# Mutating a minibinder against a Burkholderia DUF6968 protein

The binder covered a largely nonpolar surface of its target, a DUF6968 family protein from the Burkholderia cepacia complex. The site took in an extended stretch near the N terminus, a loop bearing adjacent isoleucines, part of a sheet and one face of a helix.

Target sequence: MRKAPMNELRPISHNFSTLVASRNFEFFKDGVSSVILVEVGVPVQDVETIIDLDWRCPVRITDGKLIKVYCAIGVDSYQSLALAFRLVRNILEERAADRGGEIRFLESNSPENLYDC

Starting binder, 93 residues: SAEAIVYKDEDGRMMLTIIIGGDPVFIPMEAPIPEQLRMLREFLEKQGVSEEDIKELEELVKELAEAGKDREALKEVVLKLREKLREARRKLQ

Co-folded model of the target and the binder:
Amino acid sequence: MRKAPMNELRPISHNFSTLVASRNFEFFKDGVSSVILVEVGVPVQDVETIIDLDWRCPVRITDGKLIKVYCAIGVDSYQSLALAFRLVRNILEERAADRGGEIRFLESNSPENLYDC
Amino acid sequence: SAEAIVYKDEDGRMMLTIIIGGDPVFIPMEAPIPEQLRMLREFLEKQGVSEEDIKELEELVKELAEAGKDREALKEVVLKLREKLREARRKLQ
């Protein structure tokens, strides 16, 4: 593991390689549904910080033709993974609010069924 | 747990992430100091952190901003910030 040089940190990577878990969510608005695929990847210890080398957990979200990778950052692989699931919820809820619709999984829109099971 | 993490985001901008009880806040270190402090206070109040602890954490974020690009100064302040956050977290349990 390499300590970052003084005054120089490498930017975080957004690479997604190995899948850990996925879920197809449904976005509903005005009687029309579409699929939002969420993929959570294996945490990687490659985040250079001012203190040490930390972890990122990549989250790839496919929403129609748009694919974007986000990263949750934690001090260990466990925390980065736990924060990744929190990040999924935050992103989906923000998109639903912005678009004026709702997120469903297995025909339910309750947060417990969407994110906790 | 309570953590403070300073890193560069995808665009090469310095970021401070503070985590309390599994909730993060992302503070752009290049934003004006008043904006950084507003984000911090809003987050800490939501977590139930006492006003006394909030003021101490605000001073540490100001100290972090004053460290500029001095890596050793930044590291020293981040360590103080982690210690204070952990103290504040223990009071919430």
């Amino acid at each position: 593991m390499r300590k970052a040089p003084m005054n120089e940190l490498r930017p975080i990577s957004h690479n997604f390689s190995t899948l850990v878990a996925s879920r197809n969510f449904e976005f509903f608005k005005d009687g029309v549904s579409s699929v939002i695929l969420v993929e959570v990847g294996v945490p990687v210890q490659d985040v250079e910080t001012i203190i040490d080398l930390d972890w990122r957990c990549p989250v790839r979200i496919t929403d129609g033709k748009l694919i974007k990778v986000y990263c949750a950052i934690g001090v260990d692989s466990y925390q980065s993974l736990a924060l990744a699931f929190r990040l999924v919820r935050n992103i989906l809820e923000e998109r639903a609010a912005d678009r004026g619709g709702e997120i469903r999984f297995l025909e339910s829109n309750s947060p417990e069924n969407l994110y906790d099971c | 747990s309570a953590e403070a993490i300073v890193y560069k985001d995808e665009d090469g901008r310095m970021m401070l992430t503070i985590i309390i009880g599994g909730d993060p806040v992302f503070i752009p270190m290049e934003a004006p100091i008043p904006e950084q402090l507003r984000m911090l206070r809003e987050f800490l109040e939501k977590q139930g952190v006492s006003e006394e602890d909030i003021k101490e954490l605000e001073e540490l974020v100001k100290e972090l901003a004053e460290a500029g690009k001095d890596r050793e100064a930044l590291k020293e302040v981040v360590l103080k910030l982690r210690e204070k956050l952990r103290e504040a977290r223990r009071k919430l349990q």

All structures were computed, and all outcomes reflect predictions about the interface, with no affinity measured. Each variant was made from the working design, meaning the best binder up to that point, and compared with it. Mutations always refer to the binder.

In the starting model, the binder's first strand made backbone hydrogen bonds to target I12 and I50. Its third helix lay against target I50 and I51, while its second and third strands reached the target helix at L83 and R86.

## 1. I5→N, Y7→T and R71→I

The variant carrying I5→N, Y7→T and R71→I ranked far lower. In the first strand, I5 had rested against target T49, I73, G74 and V75, whereas asparagine packed only against T49 and hydrogen-bonded to target T49, D52 and D54. Threonine exchanged the tyrosine's contacts with target I12 and I73 for T49, and position 71 drew back from target I50. Lost nonpolar packing probably outweighed the new hydrogen bonds, though no single mutation could be blamed.

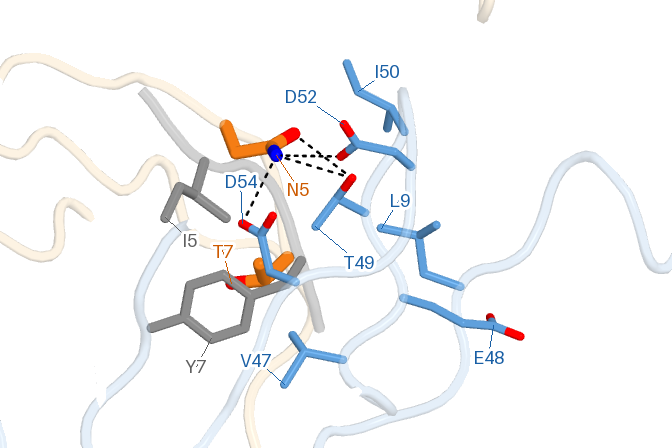
I5→N and Y7→T near target T49, D52 and D54, with old side chains in gray, new ones in orange and target residues in blue. Here and below, any dashes link polar atoms that lie close in one sampled model; the text follows the consensus of the predictions, so the two can differ.

## 2. V6→Q

With V6→Q alone, predicted affinity fell. Glutamine kept this first-strand position's backbone hydrogen bond and packing with target I50 and also reached target M6, but binder R82 lost contact with target I51. Valine, being nonpolar and well suited to strands, may simply have fitted better beside the isoleucine loop.

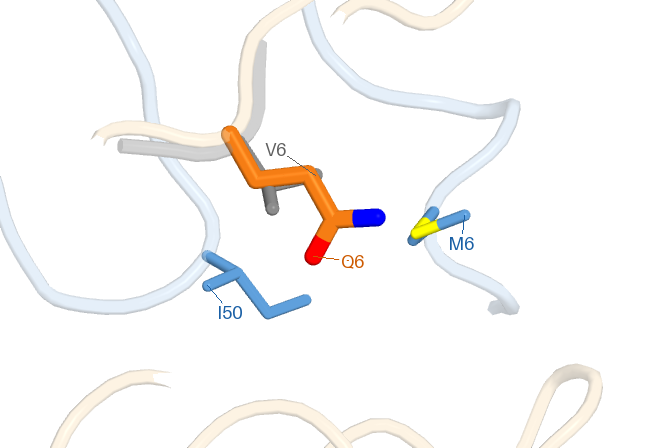
V6→Q beside target M6 and I50.

## 3. I5→N, E10→V and E72→K

The modelled interface deteriorated under I5→N, E10→V and E72→K. Asparagine again gave up target I73, G74 and V75, forming hydrogen bonds to T49 and D54 instead. Binder loop position 10 still touched target H14, and helix position 72 had no stable partner before or after, which made position 5 the likeliest cause.

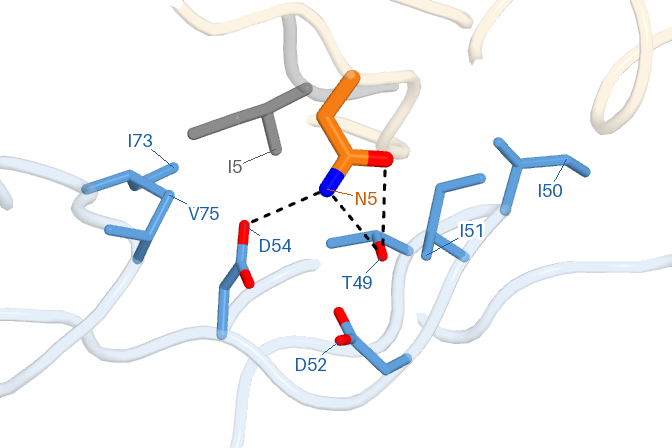
I5→N among target T49, D54, I73 and V75.

## 4. E3→V, Y7→R and L74→A

Combining E3→V, Y7→R and L74→A gave a lower-ranked design. Position 3 stayed against target V75. Arginine lay along target V47, T49 and I73 but left I12, and the short alanine in the third helix touched target M6 in place of I50. Binder I5 also lost target G74 and V75, so the cost may have been spread over several nonpolar contacts.

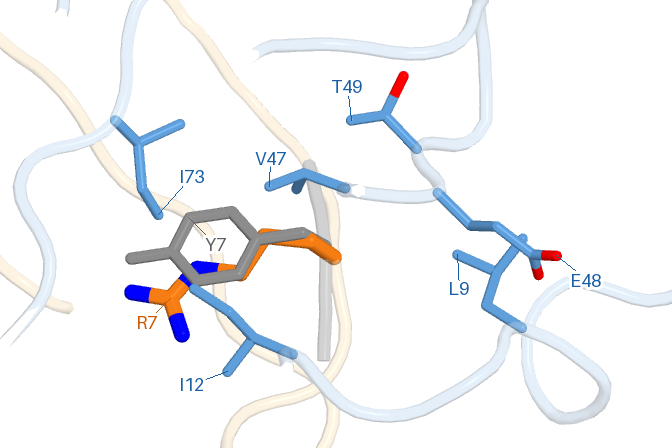
Y7→R with target I12, V47, T49 and I73.

## 5. K75→W

K75→W left the ranking essentially unchanged and was not kept. The lysine, in the third helix, had touched target I51 while lying near the like charge of target K3. Tryptophan removed that pairing and covered both I50 and I51, but this seemingly favorable chemistry brought no clear gain.

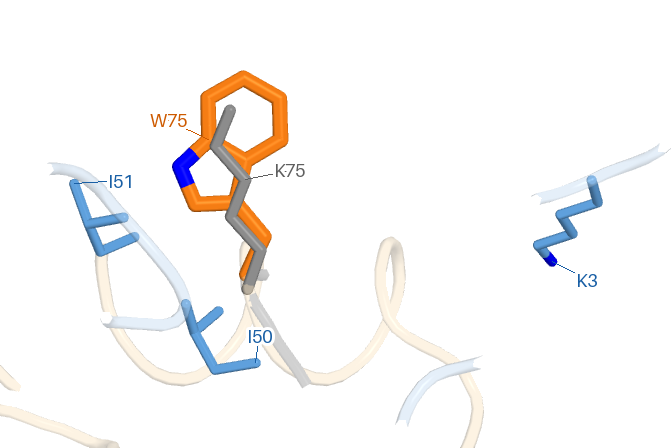
K75→W near target K3, I50 and I51.

## 6. V6→E

The single mutation V6→E ranked lower. Glutamate still touched target I50, but the backbone hydrogen bond to it disappeared, and neighboring binder I5 lost target T49. As with glutamine, a longer polar side chain seemed a poor match for this hydrophobic spot.

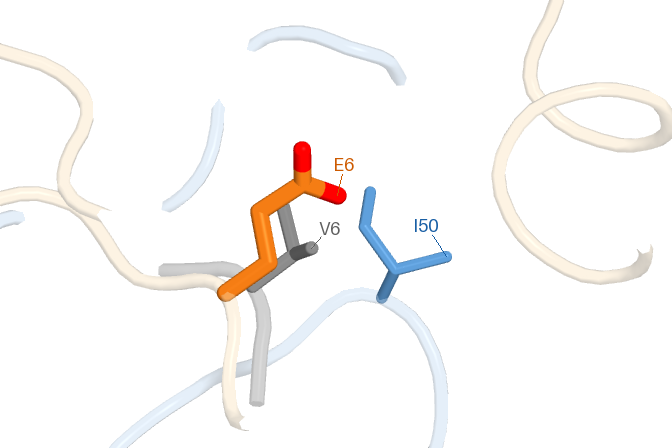
V6→E next to target I50.

## 7. L74→M

Predicted affinity held steady with L74→M, so leucine stayed. Both side chains reached from the third helix to target I50, suggesting that one medium-sized hydrophobic residue could stand in for another here.

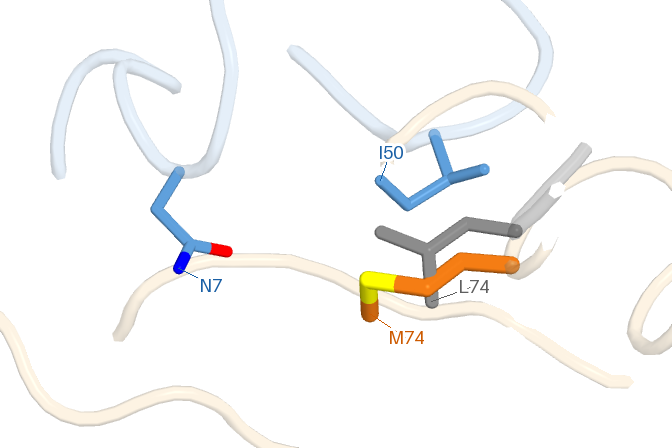
L74→M with target N7 and I50.

## 8. I5→V, E10→D and R71→K

Together, I5→V, E10→D and R71→K lowered predicted affinity. Aspartate preserved the contact with target H14, and lysine the one with target I50. Valine, one carbon smaller than isoleucine, kept target T49 but lost I73, G74 and V75. Although not isolated, this change suggested that position 5 needed reach as well as nonpolar character.

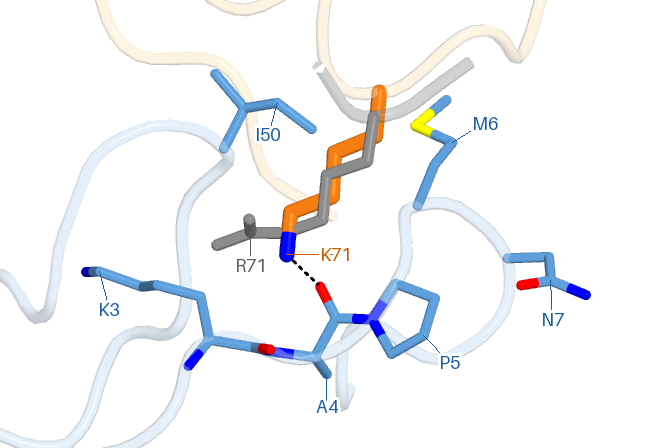
R71→K near target M6, N7 and I50.

## 9. G22→L

The modelled interface improved with G22→L, and this variant became the working design. Glycine, in the loop before the third strand, had only grazed target L83 and R86. Leucine settled against A82 and L83 on the target helix, although binder P24 lost its contact with L83. Covering this nonpolar patch from a position that previously had no side chain probably explained the gain.

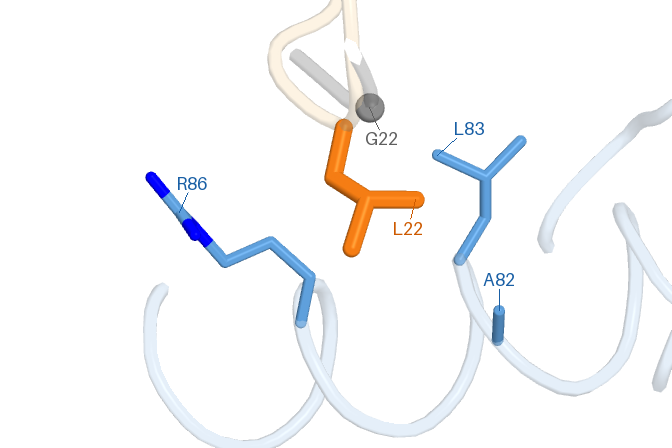
G22→L beside target A82, L83 and R86.

## 10. I5→V, L22→V and L79→R

A variant with I5→V, L22→V and L79→R ranked below the new working design. Position 5 lost target I73, the shorter residue at 22 left target A82 and scarcely reached L83, and arginine in the third helix only brushed target I51. Each mutation thinned the hydrophobic packing, so any of them could have contributed.

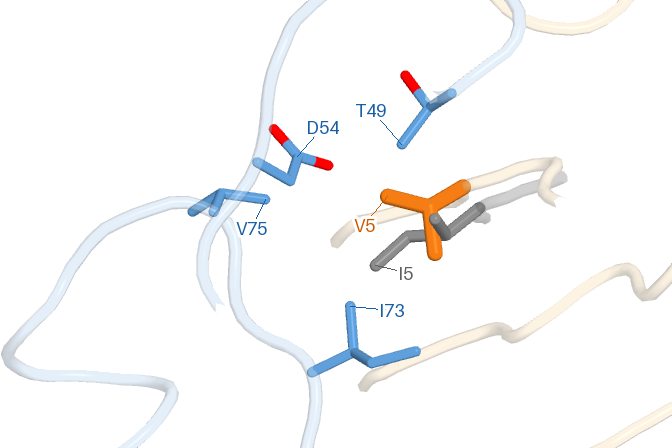
I5→V with target T49, D54, I73 and V75.

## 11. D9→E, D23→N and L81→M

Predicted affinity rose with D9→E, D23→N and L81→M, and all were carried forward. At the end of the first strand, aspartate had hardly reached the target, whereas the longer glutamate lay against target I12 and hydrogen-bonded to H14. Binder K8 and E10 gained hydrogen bonds to the target backbone at L9 and H14, respectively.

Asparagine at 23 replaced a salt bridge to target R86 with a hydrogen bond, binder L22 lost target L83, and position 81 made no lasting contact. The additions around position 9 offered the most plausible explanation, but that mutation was never tested alone.

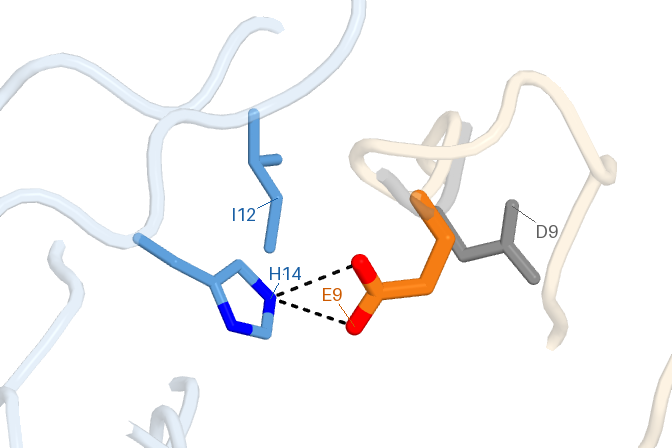
D9→E beside target I12 and H14.

## 12. I5→Q, K8→E and L22→M

With I5→Q, K8→E and L22→M, the modelled interface deteriorated sharply. Glutamine hydrogen-bonded to target D54 but abandoned I73, G74 and V75. Glutamate at 8 retained target P11 and the backbone bond to I12, while losing both packing and a hydrogen bond with L9. Methionine touched target A82 and L83, but the backbone bond from position 22 to R86 was gone. Disturbing the first strand in separate places may have accounted for the size of the drop.

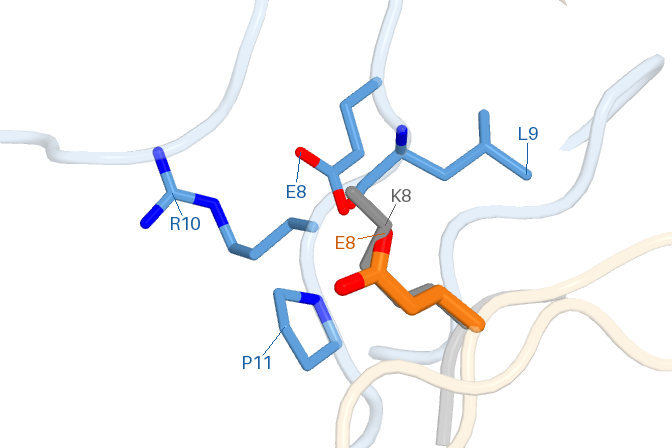
K8→E along target E8, L9, R10 and P11.

## 13. E9→S, L22→W and K75→V

The combination of E9→S, L22→W and K75→V ranked lower. Serine lost the glutamate's packing with target I12 and its hydrogen bond to H14. Tryptophan kept target A82 but extended toward Y78 and Q79, without the backbone bond to R86. Valine at 75 touched both target I50 and I51, so positions 9 and 22 seemed the more likely sources of the loss.

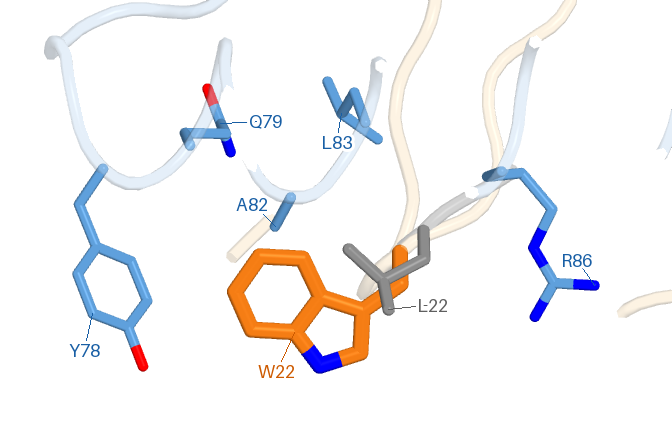
L22→W with target Y78, Q79, A82 and R86.

## 14. Y7→F, N23→D and L74→M

Y7→F, N23→D and L74→M made little difference to the ranking and were not adopted. Phenylalanine kept target I12 and I73, suggesting that the tyrosine's ring mattered more than its hydroxyl. Aspartate restored the salt bridge to target R86, and methionine maintained contact with target I50.

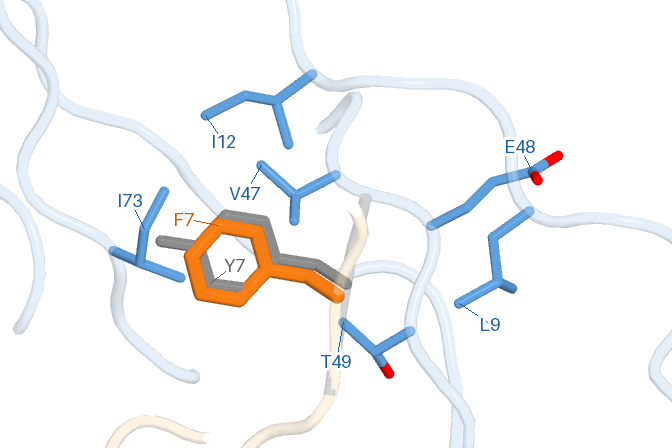
Y7→F near target I12, T49 and I73.

## 15. K55→R

After K55→R, predicted affinity was about the same, and the working design stood. This swap in the second helix preserved the positive charge, and neither residue made a stable contact with the target.

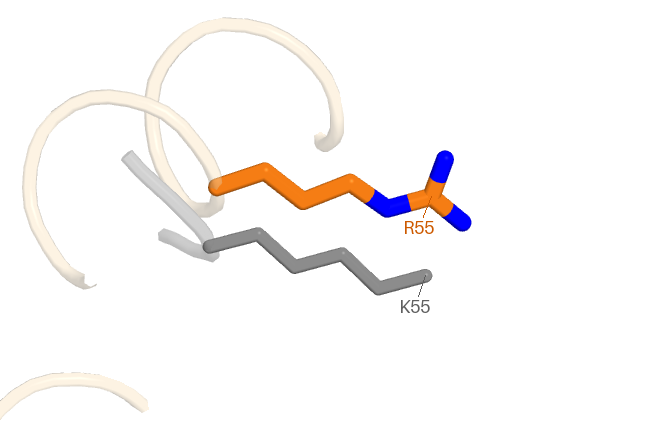
K55→R, with no target residue near enough to be drawn.

## 16. T17→N, P24→V and K69→N

The variant bearing T17→N, P24→V and K69→N ranked higher and became the working design. Binder loop position 69, previously without a stable partner, now met target N7. Asparagine at 17 only skimmed target I73, and valine at 24 lost the proline's faint contact with target L83.

Elsewhere, binder L22 gained packing with target R86 and binder F26 with target L87, while binder I5 lost target V75. The benefit may have been partly indirect and could not be assigned to one mutation.

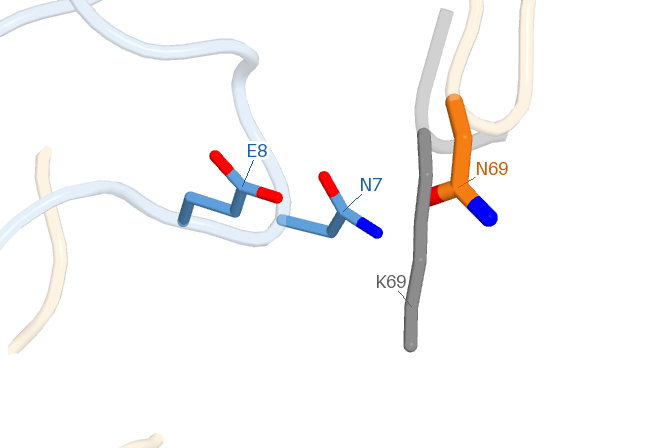
K69→N beside target N7 and E8.

## 17. F26→P, L74→I and V77→I

The modelled interface was no better or worse for F26→P, L74→I and V77→I, and none was retained. Proline in the third strand gave up target L87, while isoleucine at 74 kept target I50 and added M6. Position 77 stayed out of steady contact. The losses and gains may have cancelled, or each may have been minor.

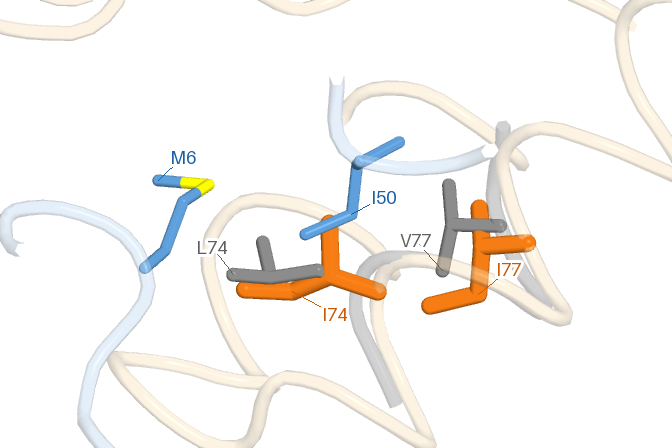
L74→I and V77→I with target M6 and I50.

## 18. F26→Y, R71→F and L79→P

With F26→Y, R71→F and L79→P, the variant ranked about level with the working design and did not replace it. Phenylalanine at 71 spread across target M6, N7, E8, L9 and I50, where arginine had made only glancing contact. Tyrosine barely reached target L87, and binder L22 lost its packing with target R86. Proline still touched target I51, although it generally strains a helix. The contacts did not settle why the broader coverage brought no net gain.

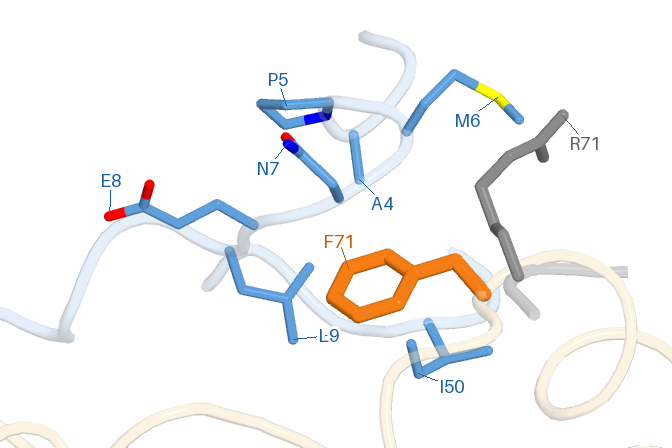
R71→F among target M6, N7, E8, L9 and I50.

## The resulting design and what the target favored

Variant 16 was the best overall, ranking far above the start with a confidently predicted interface. It carried D9→E, T17→N, G22→L, D23→N, P24→V, K69→N and L81→M.

Final sequence: SAEAIVYKEEDGRMMLNIIIGLNVVFIPMEAPIPEQLRMLREFLEKQGVSEEDIKELEELVKELAEAGNDREALKEVVLKMREKLREARRKLQ

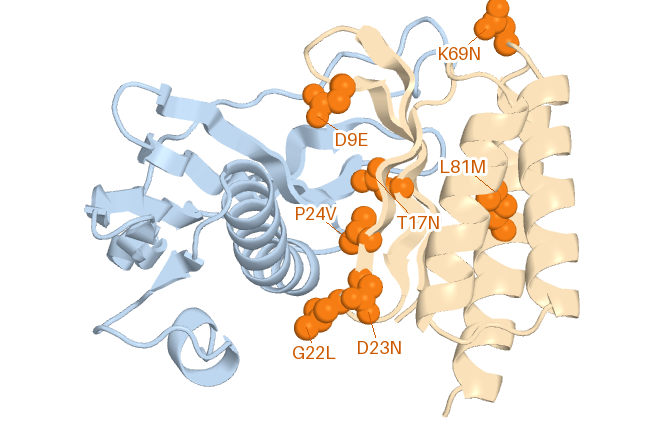
The final complex, with the target in pale blue, the binder in pale orange and side chains that differ from the start as orange spheres.

The predictions favored a first strand held by backbone hydrogen bonds from binder V6 to target I50 and from binder K8 to target I12. Its preferred side chains were isoleucine at 5, reaching target I73; valine at 6; an aromatic ring at 7, against target I12 and I73; lysine at 8, along target L9; and glutamate at 9, long enough to bond with target H14. Among these, only position 6 was tested alone.

Against the target helix, the models preferred leucine to glycine at binder position 22, while valine, methionine and tryptophan appeared only in lower-ranked combinations. Binder I19 covered target L83, and either asparagine or aspartate at 23 could engage target R86. Binder positions 74, 75, 78, 79 and 82 surrounded target I50 and I51, with medium-sized hydrophobic residues apparently interchangeable at 74 and no clear reward for a large ring at 75.

The predictions argued against long polar residues at binder position 6 and against shortening position 5 or making it polar, since every variant that replaced I5 ranked lower. Overall, they favored keeping the nonpolar contacts covered and adding hydrogen bonds alongside that packing rather than in exchange for it.